# A helical minibinder against a 4Fe-4S ferredoxin

The target is a 4Fe-4S ferredoxin from Eubacteriales, possibly a single domain of the full protein.

Target sequence: MEKQKLPTEERFLQGPVAVVECVQEIPCNPCEAACPFGAIHVGEPITNLPVLSAEKCKGCGACVAKCPGMAIFVIDKSYSQTKGSVSFPYEYYPLPEVGSTVTVVNRQGEAVGNGKVLRVQNPVSFDHTPVVTVEVDLKLINEVRSMERRHS

Starting binder: SPEYKKYLREFLQRLLDYREEYPKYRFLFGMAVKLTKRLIVAEGDEEIIEISRELIVVLEEIIRELQ

Modelled complex:
């Protein structure tokens, strides 16, 4: 998988920030339209890969919810020496409960560990795409991009 | 009618399953997911027709890619 430019470690220390992993040169720009701070640029033509201005990002998760390819995440490495969090879209019901432990998975859907659910966001502005934030060991922060499906 | 919205919710679940199963085509399935969600909540005939036309285009592209 080709890689997008990551935020600097200095930016990661300042709080949550989006990580854009899109490598699809397709006509697509909802991430640009979703950002209220102008932090994501696709421009013309809309087949350009998105470029993040990390200094403008507030870590709100709107772009996470709007990406149809599930290629954008929010990472927070700013609050603990041993833990961090990953925010990812999660559209399977039932949604996890805040405070529960879930199995976390990498980009291939392979289990890589456990995490604690910190937050589940599903505002109207996310167009029915919930965003789940899970706290994990910092050693896993670059691997974790989702969680195992919960079934009822 | 509430009955067609039930079928749309079942269709949405199948699209979510396919998006997970076919990661190469996740953008196409993801677009279909978002259009189906909009269709589930759409209220007016004109909006329903417009969303349905967009969804058909995406589904036809999925079919072409899977063949």
């Amino acid at each position: 998988m080709e890689k997008q430019k990551l935020p600097t470690e200095e930016r990661f220390l300042q709080g949550p920030v989006a990580v854009v992993e899109c490598v699809q040169e397709i006509p697509c720009n909802p991430c640009e339209a979703a950002c209220p701070f102008g932090a994501i640029h696709v421009g013309e033509p809309i087949t350009n890969l998105p470029v993040l201005s990390a200094e403008k990002c507030k870590g709100c998760g709107a772009c996470v919810a709007k990406c149809p390819g599930m290629a954008i995440f929010v990472i927070d490495k700013s609050y603990s020496q041993t833990k961090g969090s990953v925010s990812f879209p999660y559209e399977y019901y039932p949604l996890p409960e805040v405070g529960s432990t879930v199995t976390v998975v990498n980009r291939q859907g392979e289990a890589v560990g456990n995490g604690k659910v910190l937050r589940v966001q599903n505002p109207v502005s996310f167009d029915h795409t919930p965003v789940v934030t899970v706290e994990v060991d910092l050693k896993l922060i670059n691997e974790v991009r989702s969680m195992e499906r919960r079934h009822s | 009618s509430p009955e067609y919205k039930k079928y749309l919710r079942e269709f949405l679940q199948r699209l979510l399953d396919y998006r997970e199963e076919y990661p190469k085509y996740r953008f196409l399935f993801g677009m279909a997911v978002k259009l189906t969600k909009r269709l589930i909540v759409a209220e007016g005939d004109e909006e329903i027709i417009e969303i349905s036309r967009e969804l058909i285009v995406v589904l036809e592209e999925i079919i072409r890619e899977l063949q």

The 67-residue binder has three helices and meets a largely loop-built surface with the first two. From helix 1, Leu16 and Arg19 reach the target's Glu91, while Asp17 and Glu20 pair with its Arg149. From helix 2, Phe27 and Met31 lie against the target's Cys28 and Pro68, and Lys34 and Lys37 hydrogen-bond to its backbone.

Nothing here is measured: all structures and binding effects are computational predictions. Each mutant is built on and compared with the baseline, the best design up to that point.

## Positions on helices 2 and 3

The first edit, V41K, replaces a helix 2 valine that only grazes the target's His128. This mutant is expected to be a weaker binder and is set aside. Lys41 packs against His128 and hydrogen-bonds to it, so the added contact does not explain the result. One possible cost is placing another positive charge near the binder's Lys37 and Arg38.

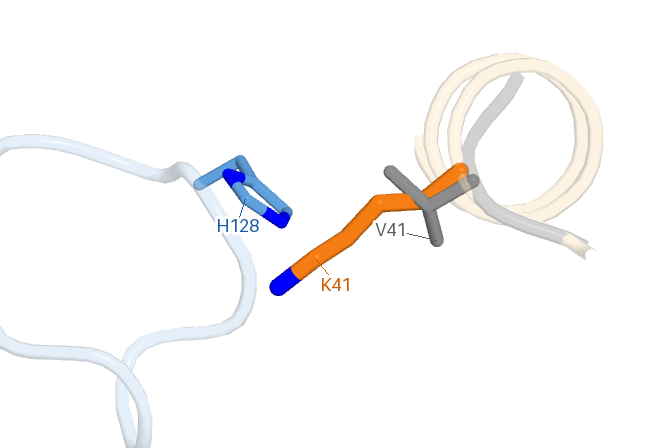
V41K beside the target's His128, with the old side chain in gray, the new one in orange and target residues in blue. Throughout, dashed lines are the polar contacts of just the one model drawn; some don't hold up in repeat predictions, and the text doesn't count them.

K34Y changes a lysine that hydrogen-bonds to the target's Thr129 and Ala65 backbone while lying against Lys66 and Pro68. Predicted binding is greatly reduced. The mutant has no reliable modelled placement on the target, so its contacts cannot be read. A rigid aromatic ring probably cannot substitute for a flexible chain whose amine reaches separate polar partners.

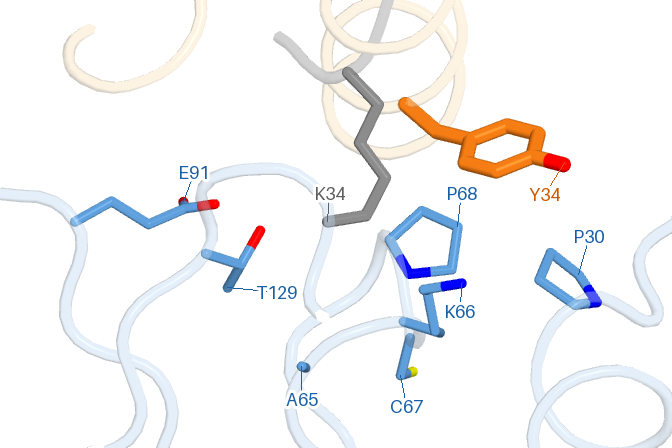
K34Y among the target's Ala65, Lys66, Pro68 and Thr129.

I51N puts a polar side chain on helix 3, where the isoleucine has no lasting contact with the target. The calculation favors it, and it becomes the baseline. Asn51 also stays off the target, but the binder's Arg38 gains a salt bridge to target Asp127, while its Glu20 loses the one to Arg149. The effect seems indirect, perhaps a small change in how the helices settle together.

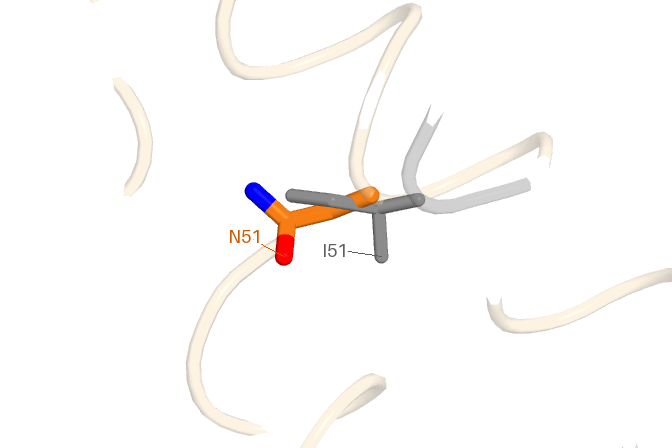
I51N, with no target residue near enough to be drawn.

K37Y replaces a lysine that forms a salt bridge with the target's Glu91, rests on His128 and hydrogen-bonds to that histidine's backbone. The mutant is expected to be a much weaker binder. Tyr37 keeps only the packing against His128. Losing the polar links may contribute, since a neutral phenol cannot balance a carboxylate's charge.

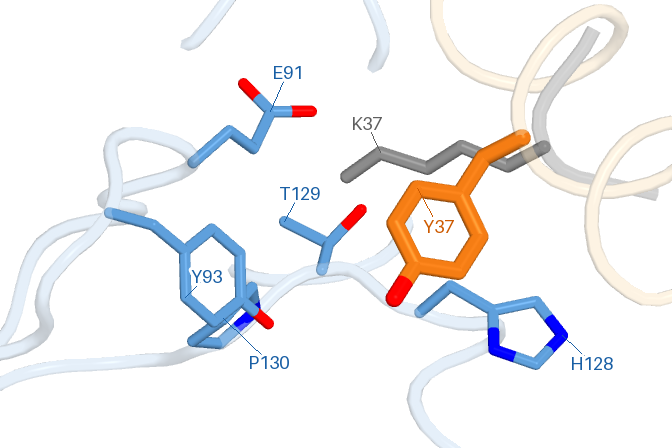
K37Y near the target's Glu91, His128 and Thr129.

K37R exchanges the same lysine, with its links to target Glu91 and His128, for the other long basic residue. It is strongly disfavored by the calculation. Yet Arg37 retains the salt bridge and backbone hydrogen bond and packs against both residues. The contacts leave this result unexplained, though the site may suit a compact amine better than a broad guanidinium group.

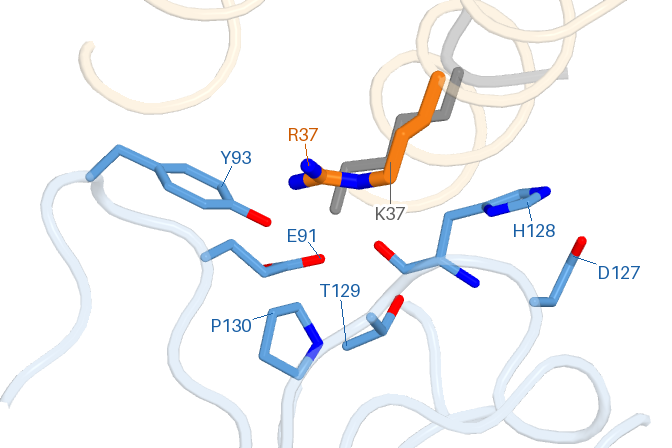
K37R near the target's Glu91, Asp127 and His128.

## Around the target's Pro68 and Glu91

In K24E+F27W+D45E, the main contact residue replaced is Phe27, which spreads over the target's Cys22, Gln24, Ile26, Cys28 and the stretch from Cys67 to Gly69. The binder's Lys24 brushes target Gln24, and its Asp45 has no regular partner on the target. Predicted binding is essentially unchanged, and the baseline stays. Trp27 touches just Ile26 and Gly69, and neither new glutamate engages the target. The edits could each be neutral or could offset one another.

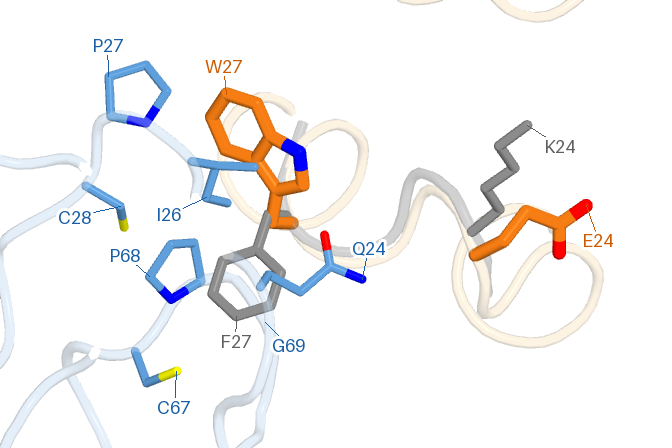
F27W and K24E, with the target's Gln24, Ile26, Cys28, Pro68 and Gly69.

R19F alters a helix 1 arginine that lies on the target's Met70 and forms a salt bridge with Glu91. Predicted binding drops sharply, and the model gives no trustworthy arrangement for the complex. Phenylalanine could in principle pack against methionine, but it offers the glutamate no countercharge, a plausible reason for the loss.

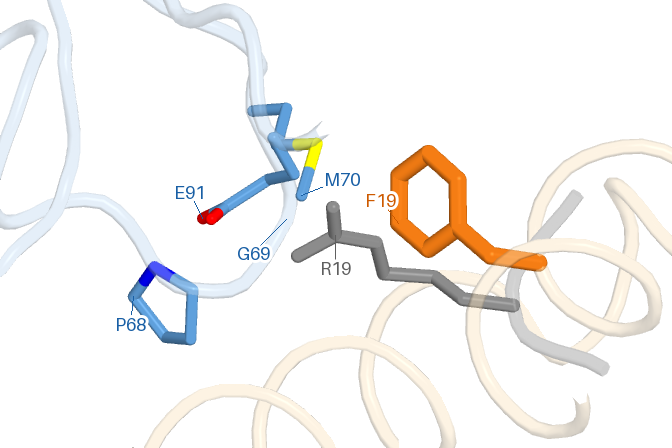
R19F beside the target's Met70 and Glu91.

K37F returns to the lysine linking the target's Glu91 and His128. The calculation disfavors it by a wide margin. Phe37 only packs against His128, and the binder's Leu16 loses its contact with Glu91. Since tyrosine, arginine and phenylalanine all fare poorly, the position appears to need lysine's size and shape along with its charge.

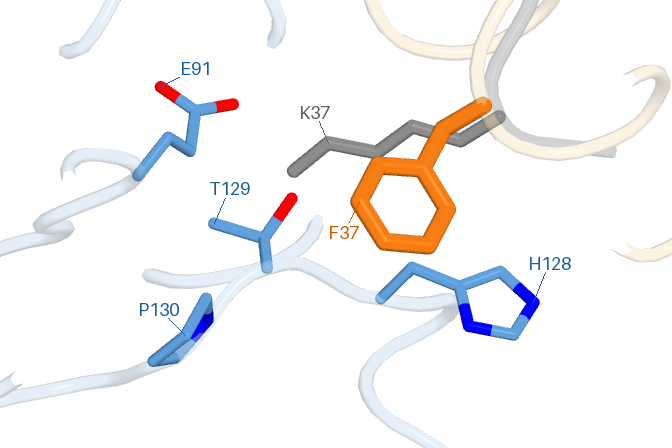
K37F near the target's Glu91, His128 and Pro130.

F27W+V33I+L39I makes three hydrophobic exchanges in helix 2. Phe27 covers the target patch around Ile26 and Pro68, Val33 skims target Glu91, and Leu39 has no sustained target contact. The mutant is expected to be a stronger binder, and all three edits enter the baseline. Trp27 sits on Ile26, Cys28 and Pro68, while Ile33 and Ile39 are as peripheral as their predecessors. The indole may suit this nonpolar patch, or the isoleucines may adjust the binder's own packing. No edit can be credited alone, especially as F27W brought no net gain in its earlier combination.

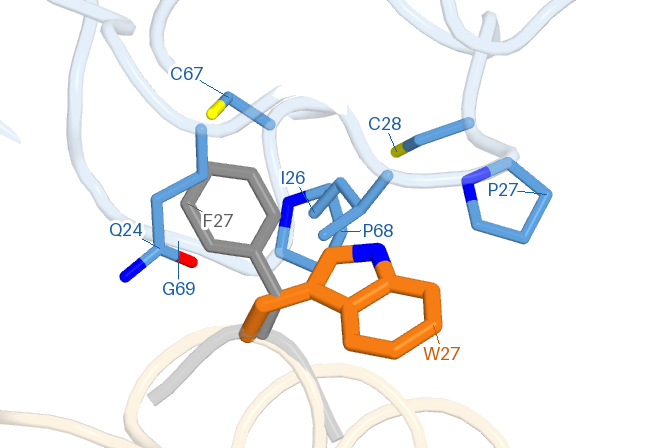
F27W over the target's Ile26, Cys28 and Pro68.

## Helix 1 and the binder's periphery

Y18D+K24E+E46R changes charges on helix 1, the following loop and helix 3. Of the old residues, only Lys24 reaches the target, lightly touching Gln24. Predicted binding stays about level, so the edits are not kept. None of the new side chains holds a target contact, which probably explains why such different chemistry is tolerated.

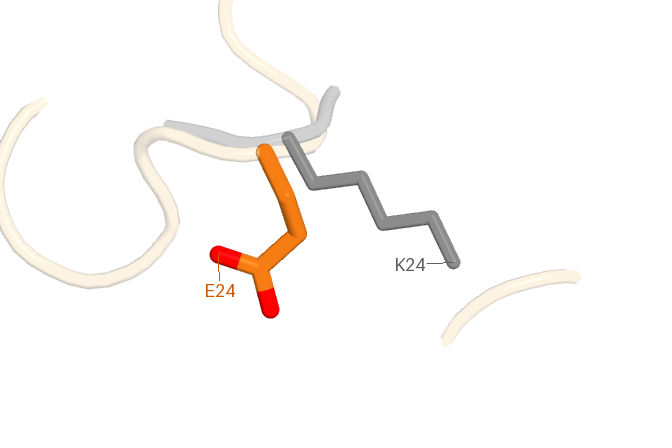
K24E from Y18D+K24E+E46R, with no target residue close enough to show.

R19M substitutes a flexible, neutral chain for the arginine that contacts the target's Met70 and Glu91. This is expected to be a far weaker binder. Met19 packs against Met70 and Tyr92 but cannot form the salt bridge. Elsewhere, the binder's Pro23, Trp27 and Met31 pick up packing contacts, while its Glu20, Arg26 and Lys34 lose contacts with target Tyr92, Gly69 and Lys66, respectively. Together with R19F, this suggests that hydrophobic packing cannot replace the pairing with Glu91.

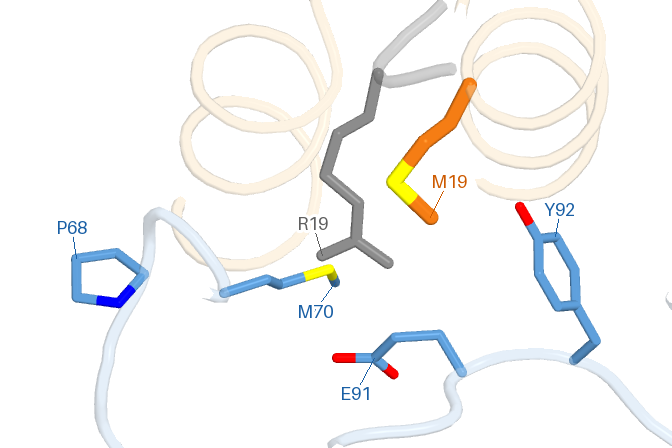
R19M among the target's Met70, Glu91 and Tyr92.

E46R now appears alone, reversing the charge of a helix 3 glutamate with no steady partner on the target. The calculation shows no real preference, and the baseline stands. Arg46 likewise stays clear of the target, so its charge presumably matters little to the interface.

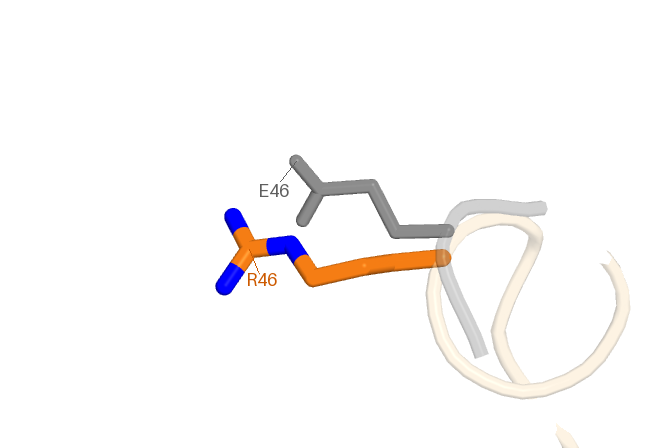
E46R, with no target residue within drawing range.

K24E by itself changes the loop lysine that brushes the target's Gln24. Predicted binding is about the same, and Lys24 is retained. Glu24 makes no persistent target contact. The binder's Trp27 gains contacts with target Gln24, Gly69 and Ala71, while its Arg26 leaves Met70. This local reshuffling evidently brings no net advantage.

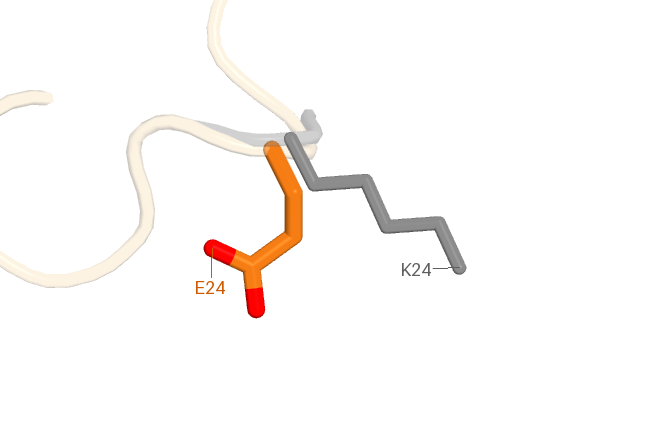
K24E as a single edit, with no target residue near enough to appear.

L35P+G44E+E65R spans helix 2, the next loop and helix 3, at positions that all lack stable target contacts. The combination is heavily disfavored by the calculation, and no dependable bound pose emerges. Proline is the natural suspect, because it lacks a backbone amide hydrogen and could distort helix 2 right beside the binder's Lys34. This mutant cannot separate the three edits, however.

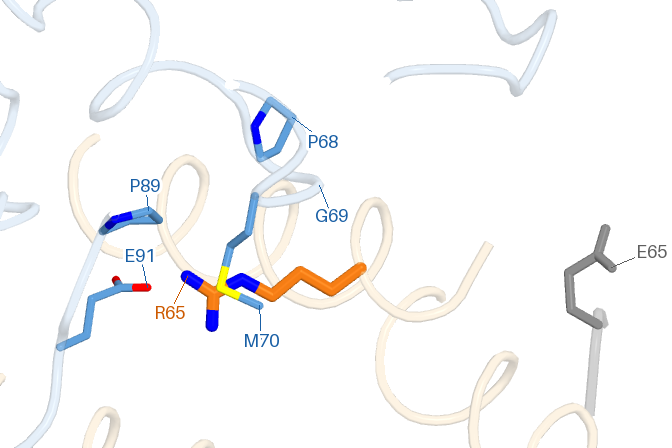
E65R, with the mutant laid onto the baseline's pose, near the target's Pro68, Met70 and Glu91.

G44E alone replaces that loop glycine, which does not engage the target. Predicted binding is effectively unchanged, and the edit is not adopted. Glu44 also remains off the interface. Its tolerance here points to L35P, E65R or a combined effect as the source of the preceding loss.

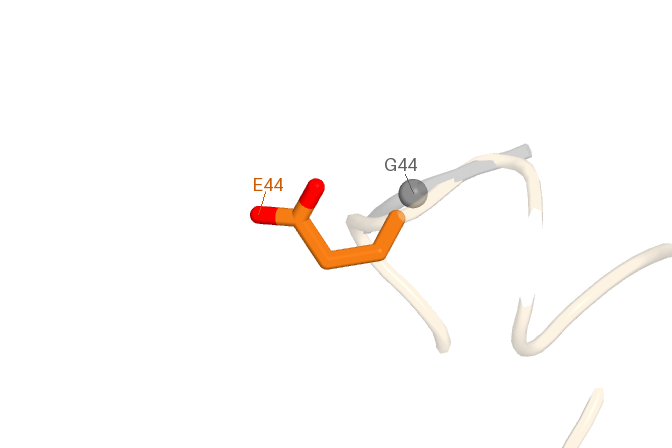
G44E, with no target residue close enough to be drawn.

Q13M+E20D+W27H changes Gln13, which has no regular target contact, Glu20, which hydrogen-bonds to target Tyr92, and Trp27, which lies on target Ile26, Cys28 and Pro68. The mutant is expected to bind about as well as the baseline, which is kept. Met13 stays off the target, and Asp20 preserves the hydrogen bond. His27 still packs against Ile26 and now hydrogen-bonds to target Gln24, possibly compensating for its smaller nonpolar surface.

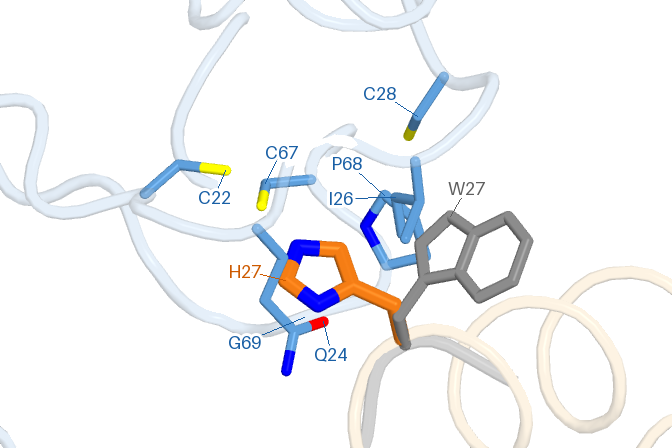
W27H with the target's Gln24, Ile26, Cys28 and Pro68.

## The assembled interface

The best design overall carries F27W+V33I+L39I+I51N. It is expected to be a stronger binder than the starting design, and its interface is modelled with confidence.

Final binder: SPEYKKYLREFLQRLLDYREEYPKYRWLFGMAIKLTKRIIVAEGDEEIIENSRELIVVLEEIIRELQ

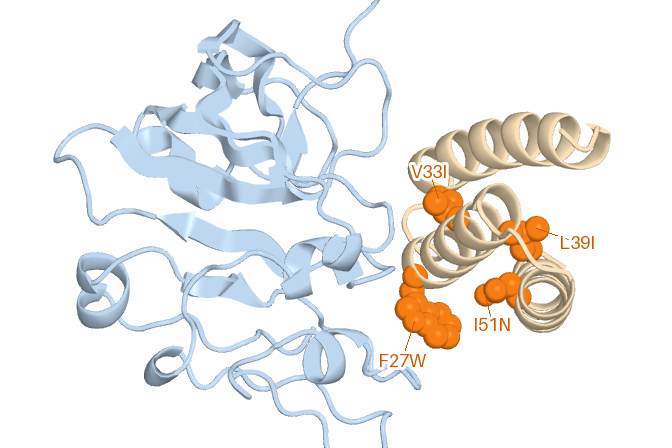
The whole final complex, with the target in pale blue, the binder in pale orange and side chains that differ from the start as orange spheres.

## What this target wants

The predictions favor three basic binder residues in particular: Arg19 pairing with target Glu91, Lys34 reaching Thr129 and the Ala65 backbone, and Lys37 joining Glu91 to the His128 backbone. Every replacement tried at these positions greatly reduces predicted binding, even arginine at 37.

Binder position 27 appears more permissive. The favored design puts tryptophan on the target's Ile26, Cys28 and Pro68, but phenylalanine and, in combination, histidine also fit. Binder position 20 keeps its hydrogen bond to target Tyr92 with either acidic side chain. The binder's Asp17 and Arg38 pair with target Arg149 and Asp127, while Leu16, Arg26 and Met31 add packing, though none of these five is varied.

Away from the target, the calculation favors Asn51 and is indifferent to the charge changes tried at binder positions 24, 44 and 46. It argues against aromatic or neutral replacements for the three basic anchors, against lysine in place of Val41 and, less certainly, against proline within helix 2.